# Shaping a nanobody for a Solobacterium helix-turn-helix regulator

An arginine stood out on one helix of the target, a helix-turn-helix transcriptional regulator from Solobacterium. Beside it lay a tyrosine and a short, glycine-containing loop leading back to the preceding helix. All structures and binding effects described here were predicted by models, and none is an experimental finding.

Target sequence: MINENLKQICLKRGISAYRLSKLANIPISVAAKIIRGEVKNPRIDSVIKMADALDVSLDELVGRKRN

Starting nanobody: QVQLVETGGGSVQAGDSLTLSCAASERLSDDYLIGWYRQVPGKEREPVAALDLIDGFTNYADSVEGRFTISRDNAKNTMYLRMSSLKPEDTAVYYCAAILFLGLYGGKKYWGQGTQVTVSS

In silico complex, binder last:
Amino acid sequence: MINENLKQICLKRGISAYRLSKLANIPISVAAKIIRGEVKNPRIDSVIKMADALDVSLDELVGRKRN
Amino acid sequence: QVQLVETGGGSVQAGDSLTLSCAASERLSDDYLIGWYRQVPGKEREPVAALDLIDGFTNYADSVEGRFTISRDNAKNTMYLRMSSLKPEDTAVYYCAAILFLGLYGGKKYWGQGTQVTVSS
């Protein structure tokens, strides 16, 4: 689940929803809702922005394993 | 330099509650995130909870979510970790951290010296 992976990455790096919103250039309310799991299927453009801001692959962020 | 001192650790029984305190030597600006971490001997220090001072946003490790609450009291430069429904696996040295945001990979961490929490079955 994206919210679980995102929470763990942010917790490990000491990044809040506010910090993520600034790094990813998305609204803070969007970042907070995604981290909390309040958005089941986030928009793909938000997911791409977050992955780029965190310098992680989309697979890592969404939890998709290909190997 | 920010100095942090944890207090409130101790020995309790499974199911009990305990509140840890973290006193900061100075008022922390809203550029900081406050974290609680814990460490079992022989393992890496792991994050438990975080509170962003800018807006009060909180984040918790899955293992403690629903049981632990991070909070702060601005008037006293003190942060708290309220721990309820404690389990033997919560036994660890608990550390408070002040994290100054520096960008993509998180920030500079300032640590307390730790307080022992022991949960007996």

Numbering runs sequentially along each chain, without an antibody scheme. At the start, the arginine, target Arg19, formed a salt bridge with binder Asp52 and hydrogen bonds to the backbone of binder Asp30 and Asp31. Each design edited the template, the best nanobody up to that point.

## The glycine loop and the helix before it

Changing leucine 33 to glutamine, in CDR1, left predicted affinity about the same. Leucine had rested against target Gly14 and Ser16, whereas glutamine reached only Gly14. The Ser16 contact apparently mattered little, and the template kept its leucine.

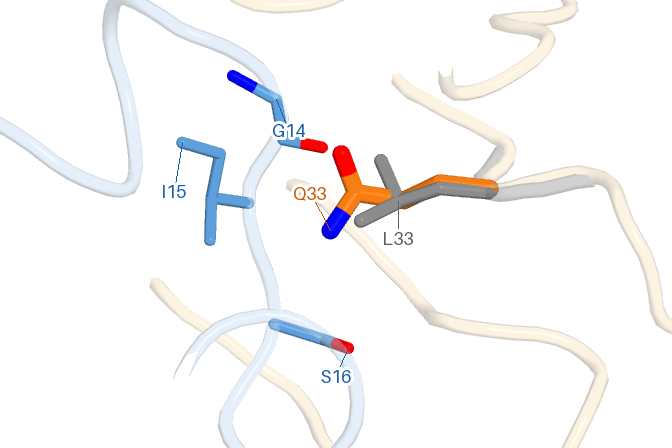
Leucine 33 to glutamine beside target Gly14, Ile15 and Ser16, with the old side chain gray, the new one orange and the target blue. These views use one predicted model apiece and draw its polar contacts as dashes; only those that persist from model to model count as bonds in the text.

The edit of glycine 107 to glutamine, in CDR3, was predicted to boost binding. Glycine had only grazed target Arg13, while glutamine hydrogen-bonded to its backbone. Backbone carbonyls near the end of a helix often lack partners, which may explain the value of a side-chain donor here. Nearby, binder Tyr105 left target Arg13 and Asp55 for Leu23. This design became the template.

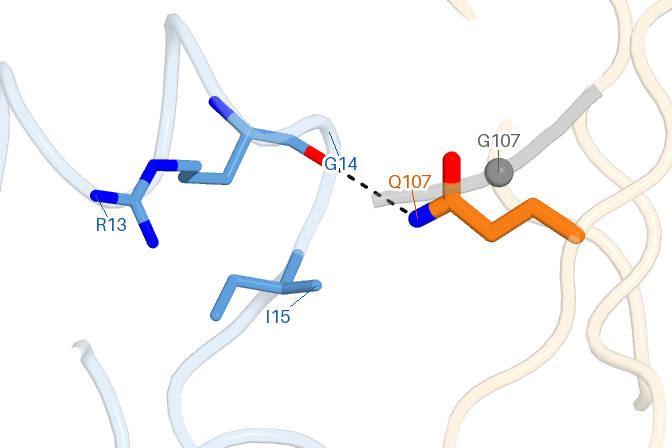
Glycine 107 to glutamine, with target Arg13, Gly14 and Ile15.

Predicted affinity was higher when phenylalanine 101 to tyrosine was paired with lysine 109 to arginine. Phenylalanine had lain against target Ile15 and Arg19; tyrosine kept the Arg19 contact and hydrogen-bonded to the Gly14 backbone. Lysine had found no steady partner, but arginine bonded to the backbone of target Arg13. Either new bond could have contributed, and both edits were carried forward.

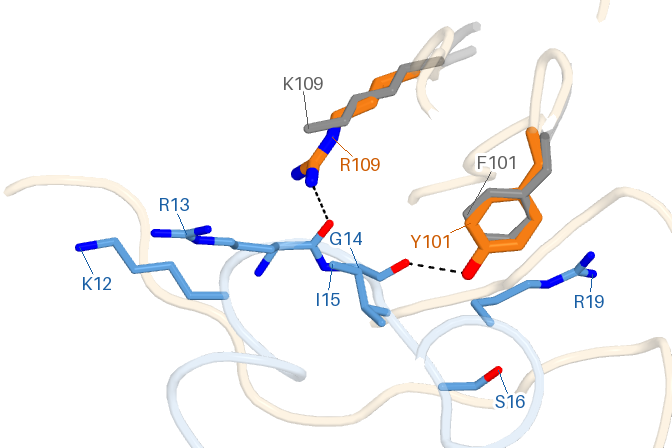
Phenylalanine 101 to tyrosine and lysine 109 to arginine, with target Arg13, Gly14 and Arg19 among the residues drawn.

## Around Tyr18 and Arg19

Combining isoleucine 54 to arginine with leucine 104 to tyrosine made little difference to predicted binding. Arginine, in CDR2, lay against target Tyr18 as isoleucine had. Tyrosine, in CDR3, exchanged leucine's contact with target Lys22 for hydrogen bonds involving Arg19 and the Leu23 backbone. However, Arg19 lost its links to binder Asp30 and Asp52, so gains and losses may have cancelled. The template was unchanged.

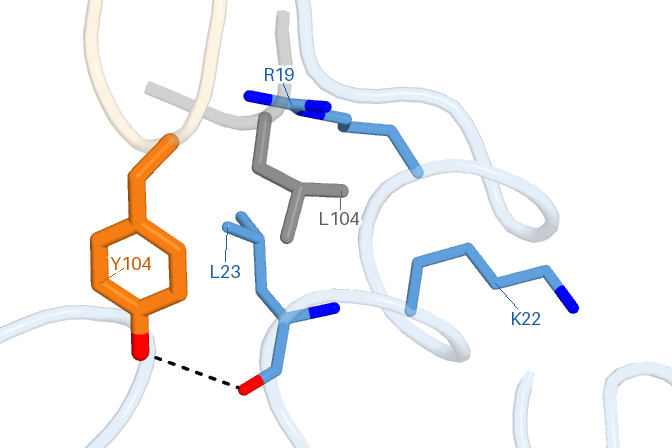
Leucine 104 to tyrosine, with target Arg19, Lys22 and Leu23.

Aspartate 31 to glutamate, together with isoleucine 54 to valine, lowered predicted affinity. The template's aspartate only brushed target Arg19, and glutamate had no steady contact. Valine, a carbon shorter than isoleucine, no longer held target Tyr18. Arg19 again lost binder Asp30 and Asp52, although it gained backbone partners in CDR3. Neither edit was kept.

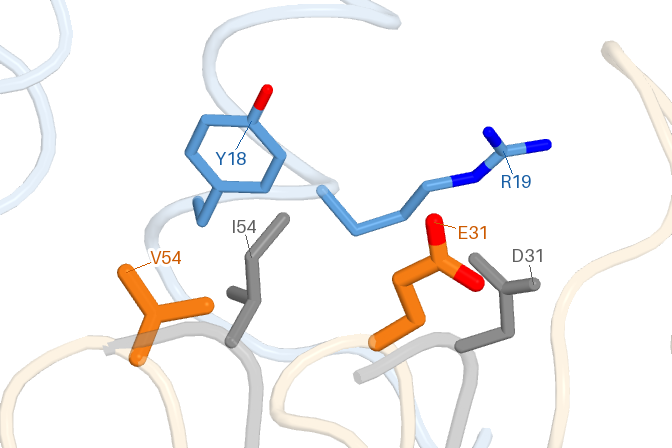
Isoleucine 54 to valine and aspartate 31 to glutamate, with target Tyr18 and Arg19.

A design carrying aspartate 31 to asparagine and leucine 33 to phenylalanine had much lower predicted affinity. Asparagine skimmed target Arg19 just as aspartate had, while phenylalanine extended leucine's Gly14 contact to Ile15 and Ser16. Binder Asp62 lost a hydrogen bond to target Gln8, but these contacts hardly explained so large a drop. Touching more of the loop was no guarantee of improvement, and the pair was discarded.

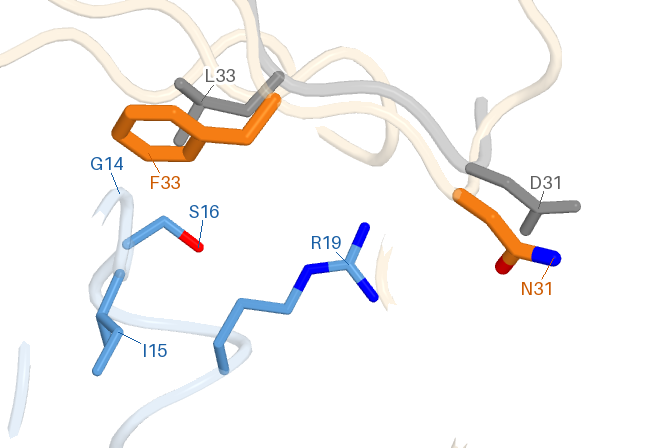
Leucine 33 to phenylalanine and aspartate 31 to asparagine, with target Gly14, Ile15, Ser16 and Arg19.

Serine 29 to aspartate and leucine 104 to aspartate were jointly predicted to diminish binding. Position 29 made no steady contact in either form. Leucine had leaned on target Lys22, whereas aspartate only grazed Leu23. A lysine might seem to invite an acidic partner, but its hydrocarbon stem also offers nonpolar surface, and no salt bridge appeared. The template stayed.

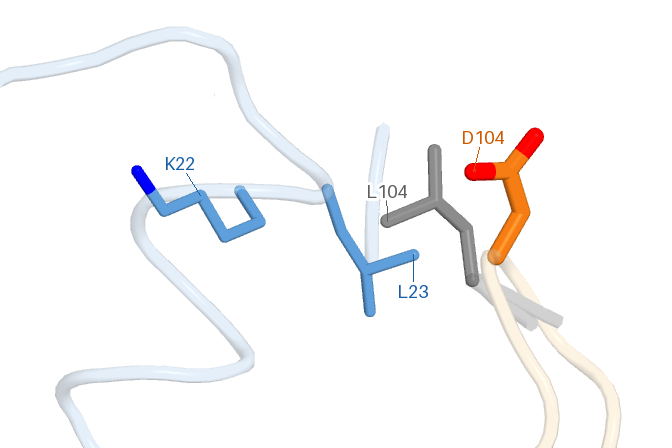
Leucine 104 to aspartate, with target Lys22 and Leu23.

With isoleucine 54 to phenylalanine as the sole edit, predicted affinity was lower. Both side chains met target Tyr18, and no contact was lost, so the cause was unclear. A flat ring may simply have fitted less well than a branched chain. Isoleucine was retained.

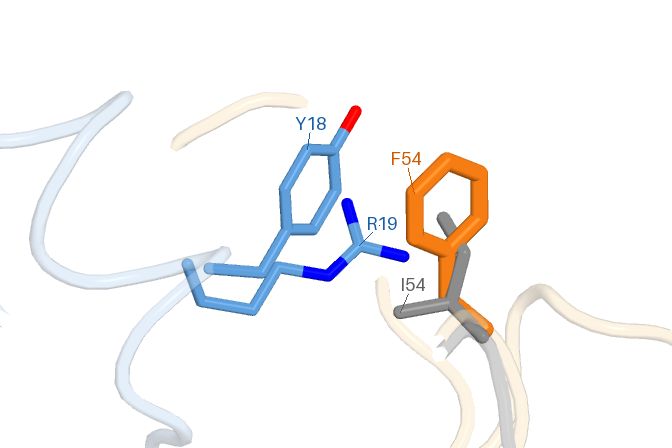
Isoleucine 54 to phenylalanine, with target Tyr18 and Arg19.

Isoleucine 54 to proline was predicted to diminish binding sharply. Proline still touched target Tyr18, but binder Asp52 lost both its Arg19 salt bridge and its Ser16 hydrogen bond, turning to the target Ala17 backbone instead. Binder Asp30 also released Arg19. Proline restricts the backbone and lacks an amide hydrogen, so it probably distorted CDR2. It was not adopted.

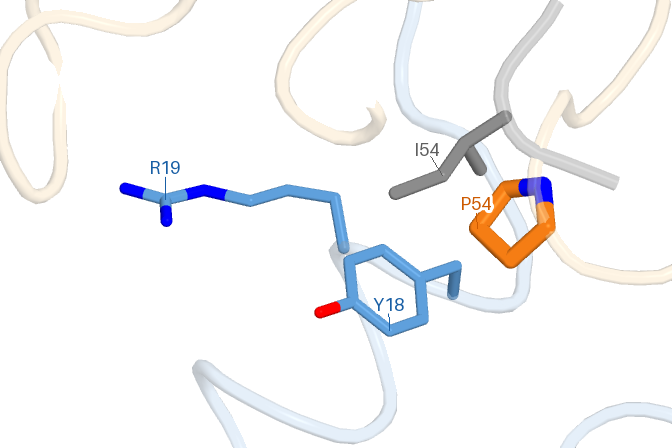
Isoleucine 54 to proline, with target Tyr18 and Arg19.

Predicted affinity fell with phenylalanine 57 to serine plus glycine 103 to aspartate. The CDR2 phenylalanine had covered target Ser16, Ala17, Ile35 and Arg36, while the small serine scarcely reached Ser16. Position 103 had no steady partner before or after. Uncovering that partly nonpolar patch was a plausible cause, although the edits were not separated. Both were dropped.

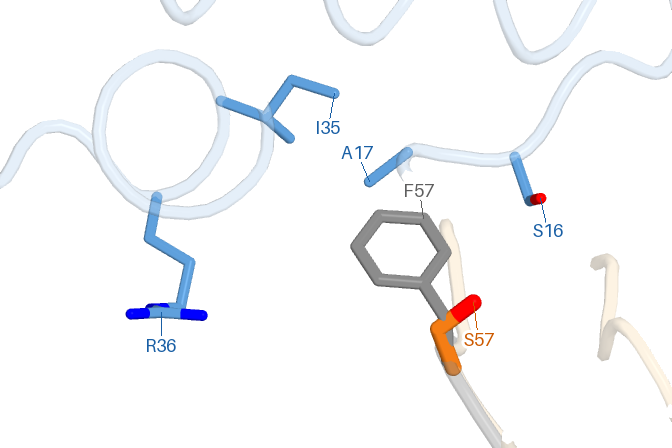
Phenylalanine 57 to serine, with target Ser16, Ala17, Ile35 and Arg36.

Pairing aspartate 31 to isoleucine with leucine 104 to aspartate also gave lower predicted affinity. Neither new side chain held the target, so the light touch on Arg19 and the packing against Lys22 disappeared. Binder Asp52 also lost its bonds to target Ser16 and Arg19, and binder Asp30 let go of Arg19, suggesting a disturbance beyond the edited sites. The template remained in place.

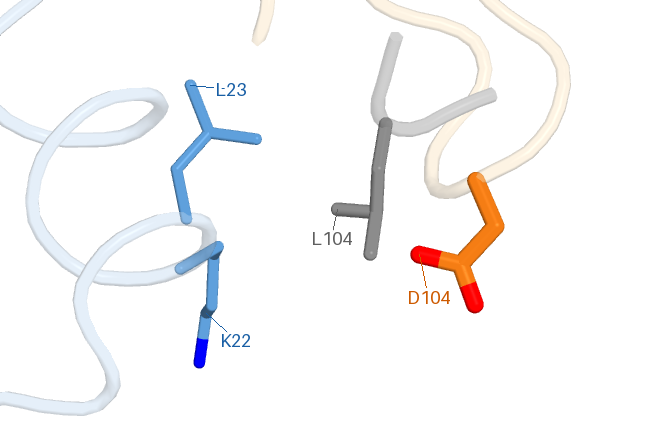
Leucine 104 to aspartate, shown near target Lys22 and Leu23.

## Leu11, Lys12 and the neighbouring helix

Alanine 50 to asparagine, made alongside tyrosine 101 to histidine, was predicted to boost binding. In CDR2, alanine had hardly reached target Leu11, whereas the longer asparagine settled against it. Histidine preserved tyrosine's bond to the target Gly14 backbone and its contact with Arg19. Binder Tyr37 and Arg109 both gained hydrogen bonds to the target Lys12 backbone, suggesting a closer fit at this helix end. The pair entered the template.

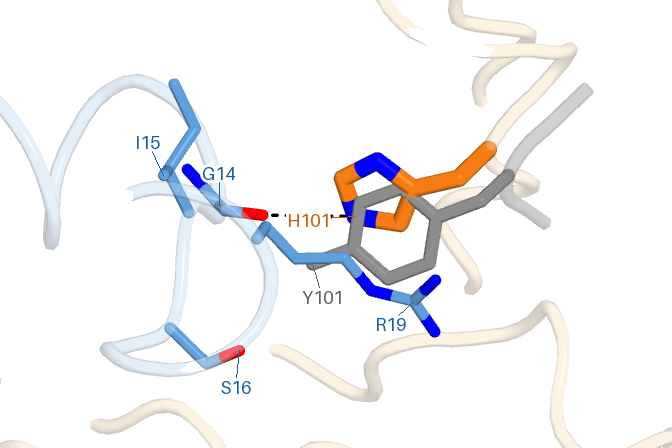
Tyrosine 101 to histidine, with target Gly14, Ile15, Ser16 and Arg19.

On this template, isoleucine 54 to phenylalanine with glycine 103 to asparagine reduced predicted affinity. Isoleucine now touched both target Tyr18 and Arg19, but phenylalanine met only Tyr18. Asparagine, like glycine, found no steady partner. Neither edit was carried forward.

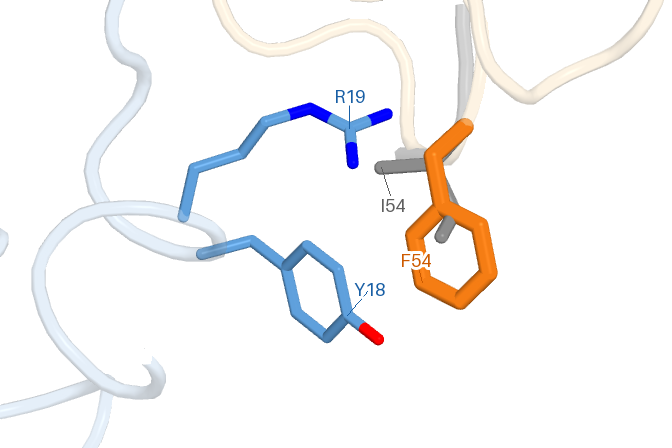
Isoleucine 54 to phenylalanine, shown near target Tyr18 and Arg19.

Made alone on the same template, isoleucine 54 to phenylalanine was again predicted to diminish binding. The ring kept target Tyr18 and lost Arg19, and a new hydrogen bond from binder His101 to Arg19 did not compensate. Phenylalanine thus carried a cost without any edit at 103, and isoleucine stayed.

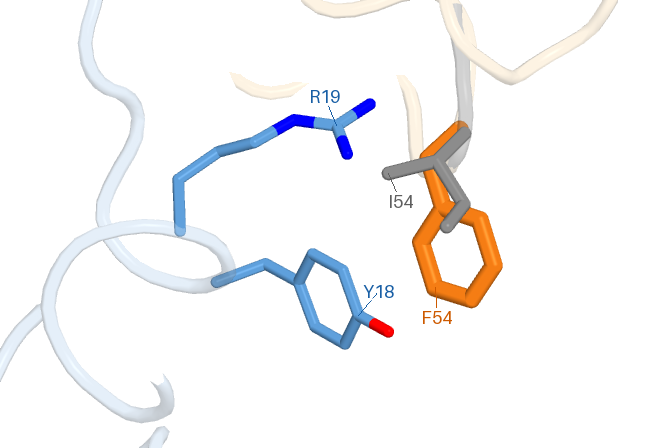
Isoleucine 54 to phenylalanine, drawn beside target Tyr18 and Arg19.

Predicted affinity was far lower after asparagine 50 to alanine and leucine 104 to aspartate. Alanine withdrew to a marginal contact with target Leu11, and aspartate gave up Lys22 for a faint touch on Leu23. Binder Tyr37 lost its bond to target Lys12, while binder Asn59 and Tyr60 lost contacts with target Lys7. Loosening two separate patches may explain the size of the drop. The design was set aside.

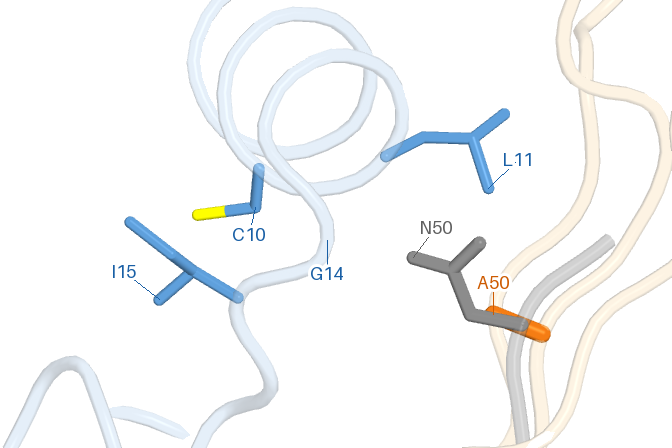
Asparagine 50 to alanine, with target Cys10, Leu11, Gly14 and Ile15.

Asparagine 50 to alanine, combined with glycine 103 to asparagine, was predicted to diminish binding. Position 103 remained without a steady contact. Once more, alanine fell short of packing against target Leu11, and the bond from binder Tyr37 to target Lys12 vanished. The repeated pattern suggested a supporting role for Asn50, though it was never edited alone. The template held.

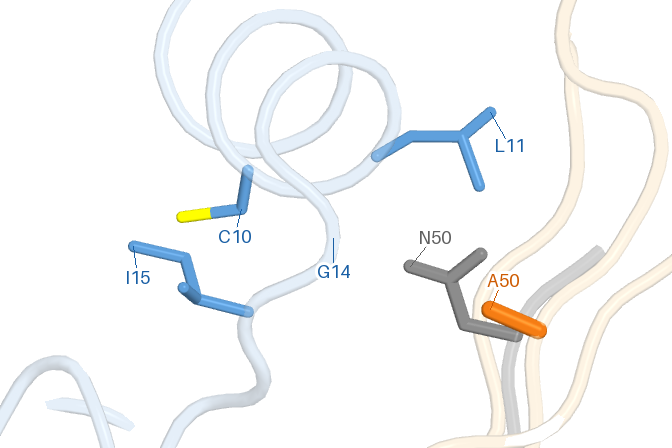
Asparagine 50 to alanine, shown near target Cys10, Leu11, Gly14 and Ile15.

Tyrosine 32 to lysine plus isoleucine 54 to aspartate brought a steep fall in predicted affinity. Lysine lost tyrosine's slight contact with target Arg19. Aspartate replaced packing against target Tyr18 and Arg19 with glancing contacts to Tyr18 and Ile28. Despite the added acid, Arg19 gained no salt bridge and lost its links to binder Asp30 and Asp52. A short, charged group probably suited this spot poorly, and both edits were rejected.

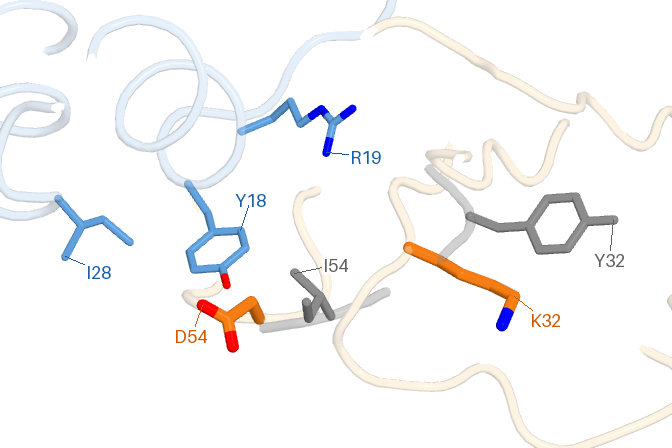
Isoleucine 54 to aspartate and tyrosine 32 to lysine, with target Tyr18, Arg19 and Ile28.

## The whole interface

The best design carried Asn50, His101, Gln107 and Arg109. Its predicted affinity was much higher than that of the starting nanobody, with moderate confidence in the modelled interface.

Final nanobody: QVQLVETGGGSVQAGDSLTLSCAASERLSDDYLIGWYRQVPGKEREPVANLDLIDGFTNYADSVEGRFTISRDNAKNTMYLRMSSLKPEDTAVYYCAAILHLGLYGQKRYWGQGTQVTVSS

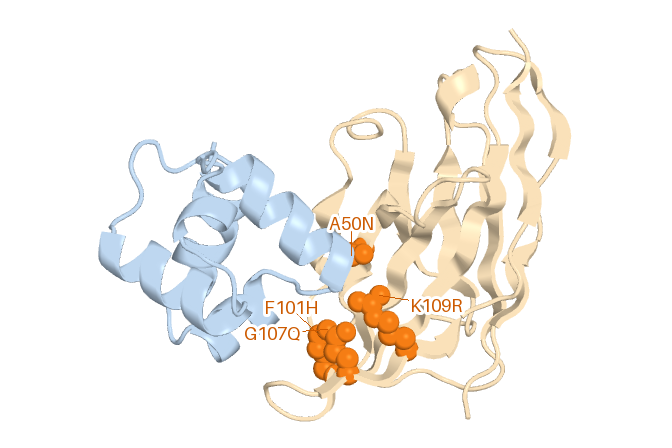
The whole final complex, with the target pale blue, the binder pale orange and side chains that differ from the start as orange spheres.

The predictions favored hydrogen-bond donors for the backbone of target Lys12, Arg13 and Gly14, supplied by binder Tyr37, Gln107, Arg109 and a tyrosine or histidine at 101. Only Gln107 showed its benefit in isolation. Binder Asp52 engaged target Ser16 and Arg19, while binder Asp62 and Glu65 paired with target Lys7, though none of these acids was edited.

Around those polar links, the predictions favored close packing: binder Ile54 against target Tyr18 and Arg19, Phe57 over target Ala17 and Ile35, Leu104 along target Lys22, and Asn50 against target Leu11. They disfavored proline or phenylalanine at 54 and, with less certain attribution, valine or aspartate at 54, phenylalanine at 33, serine at 57 and aspartate at 104. Although the site was rich in lysine and arginine, no design that added an acidic side chain improved predicted binding.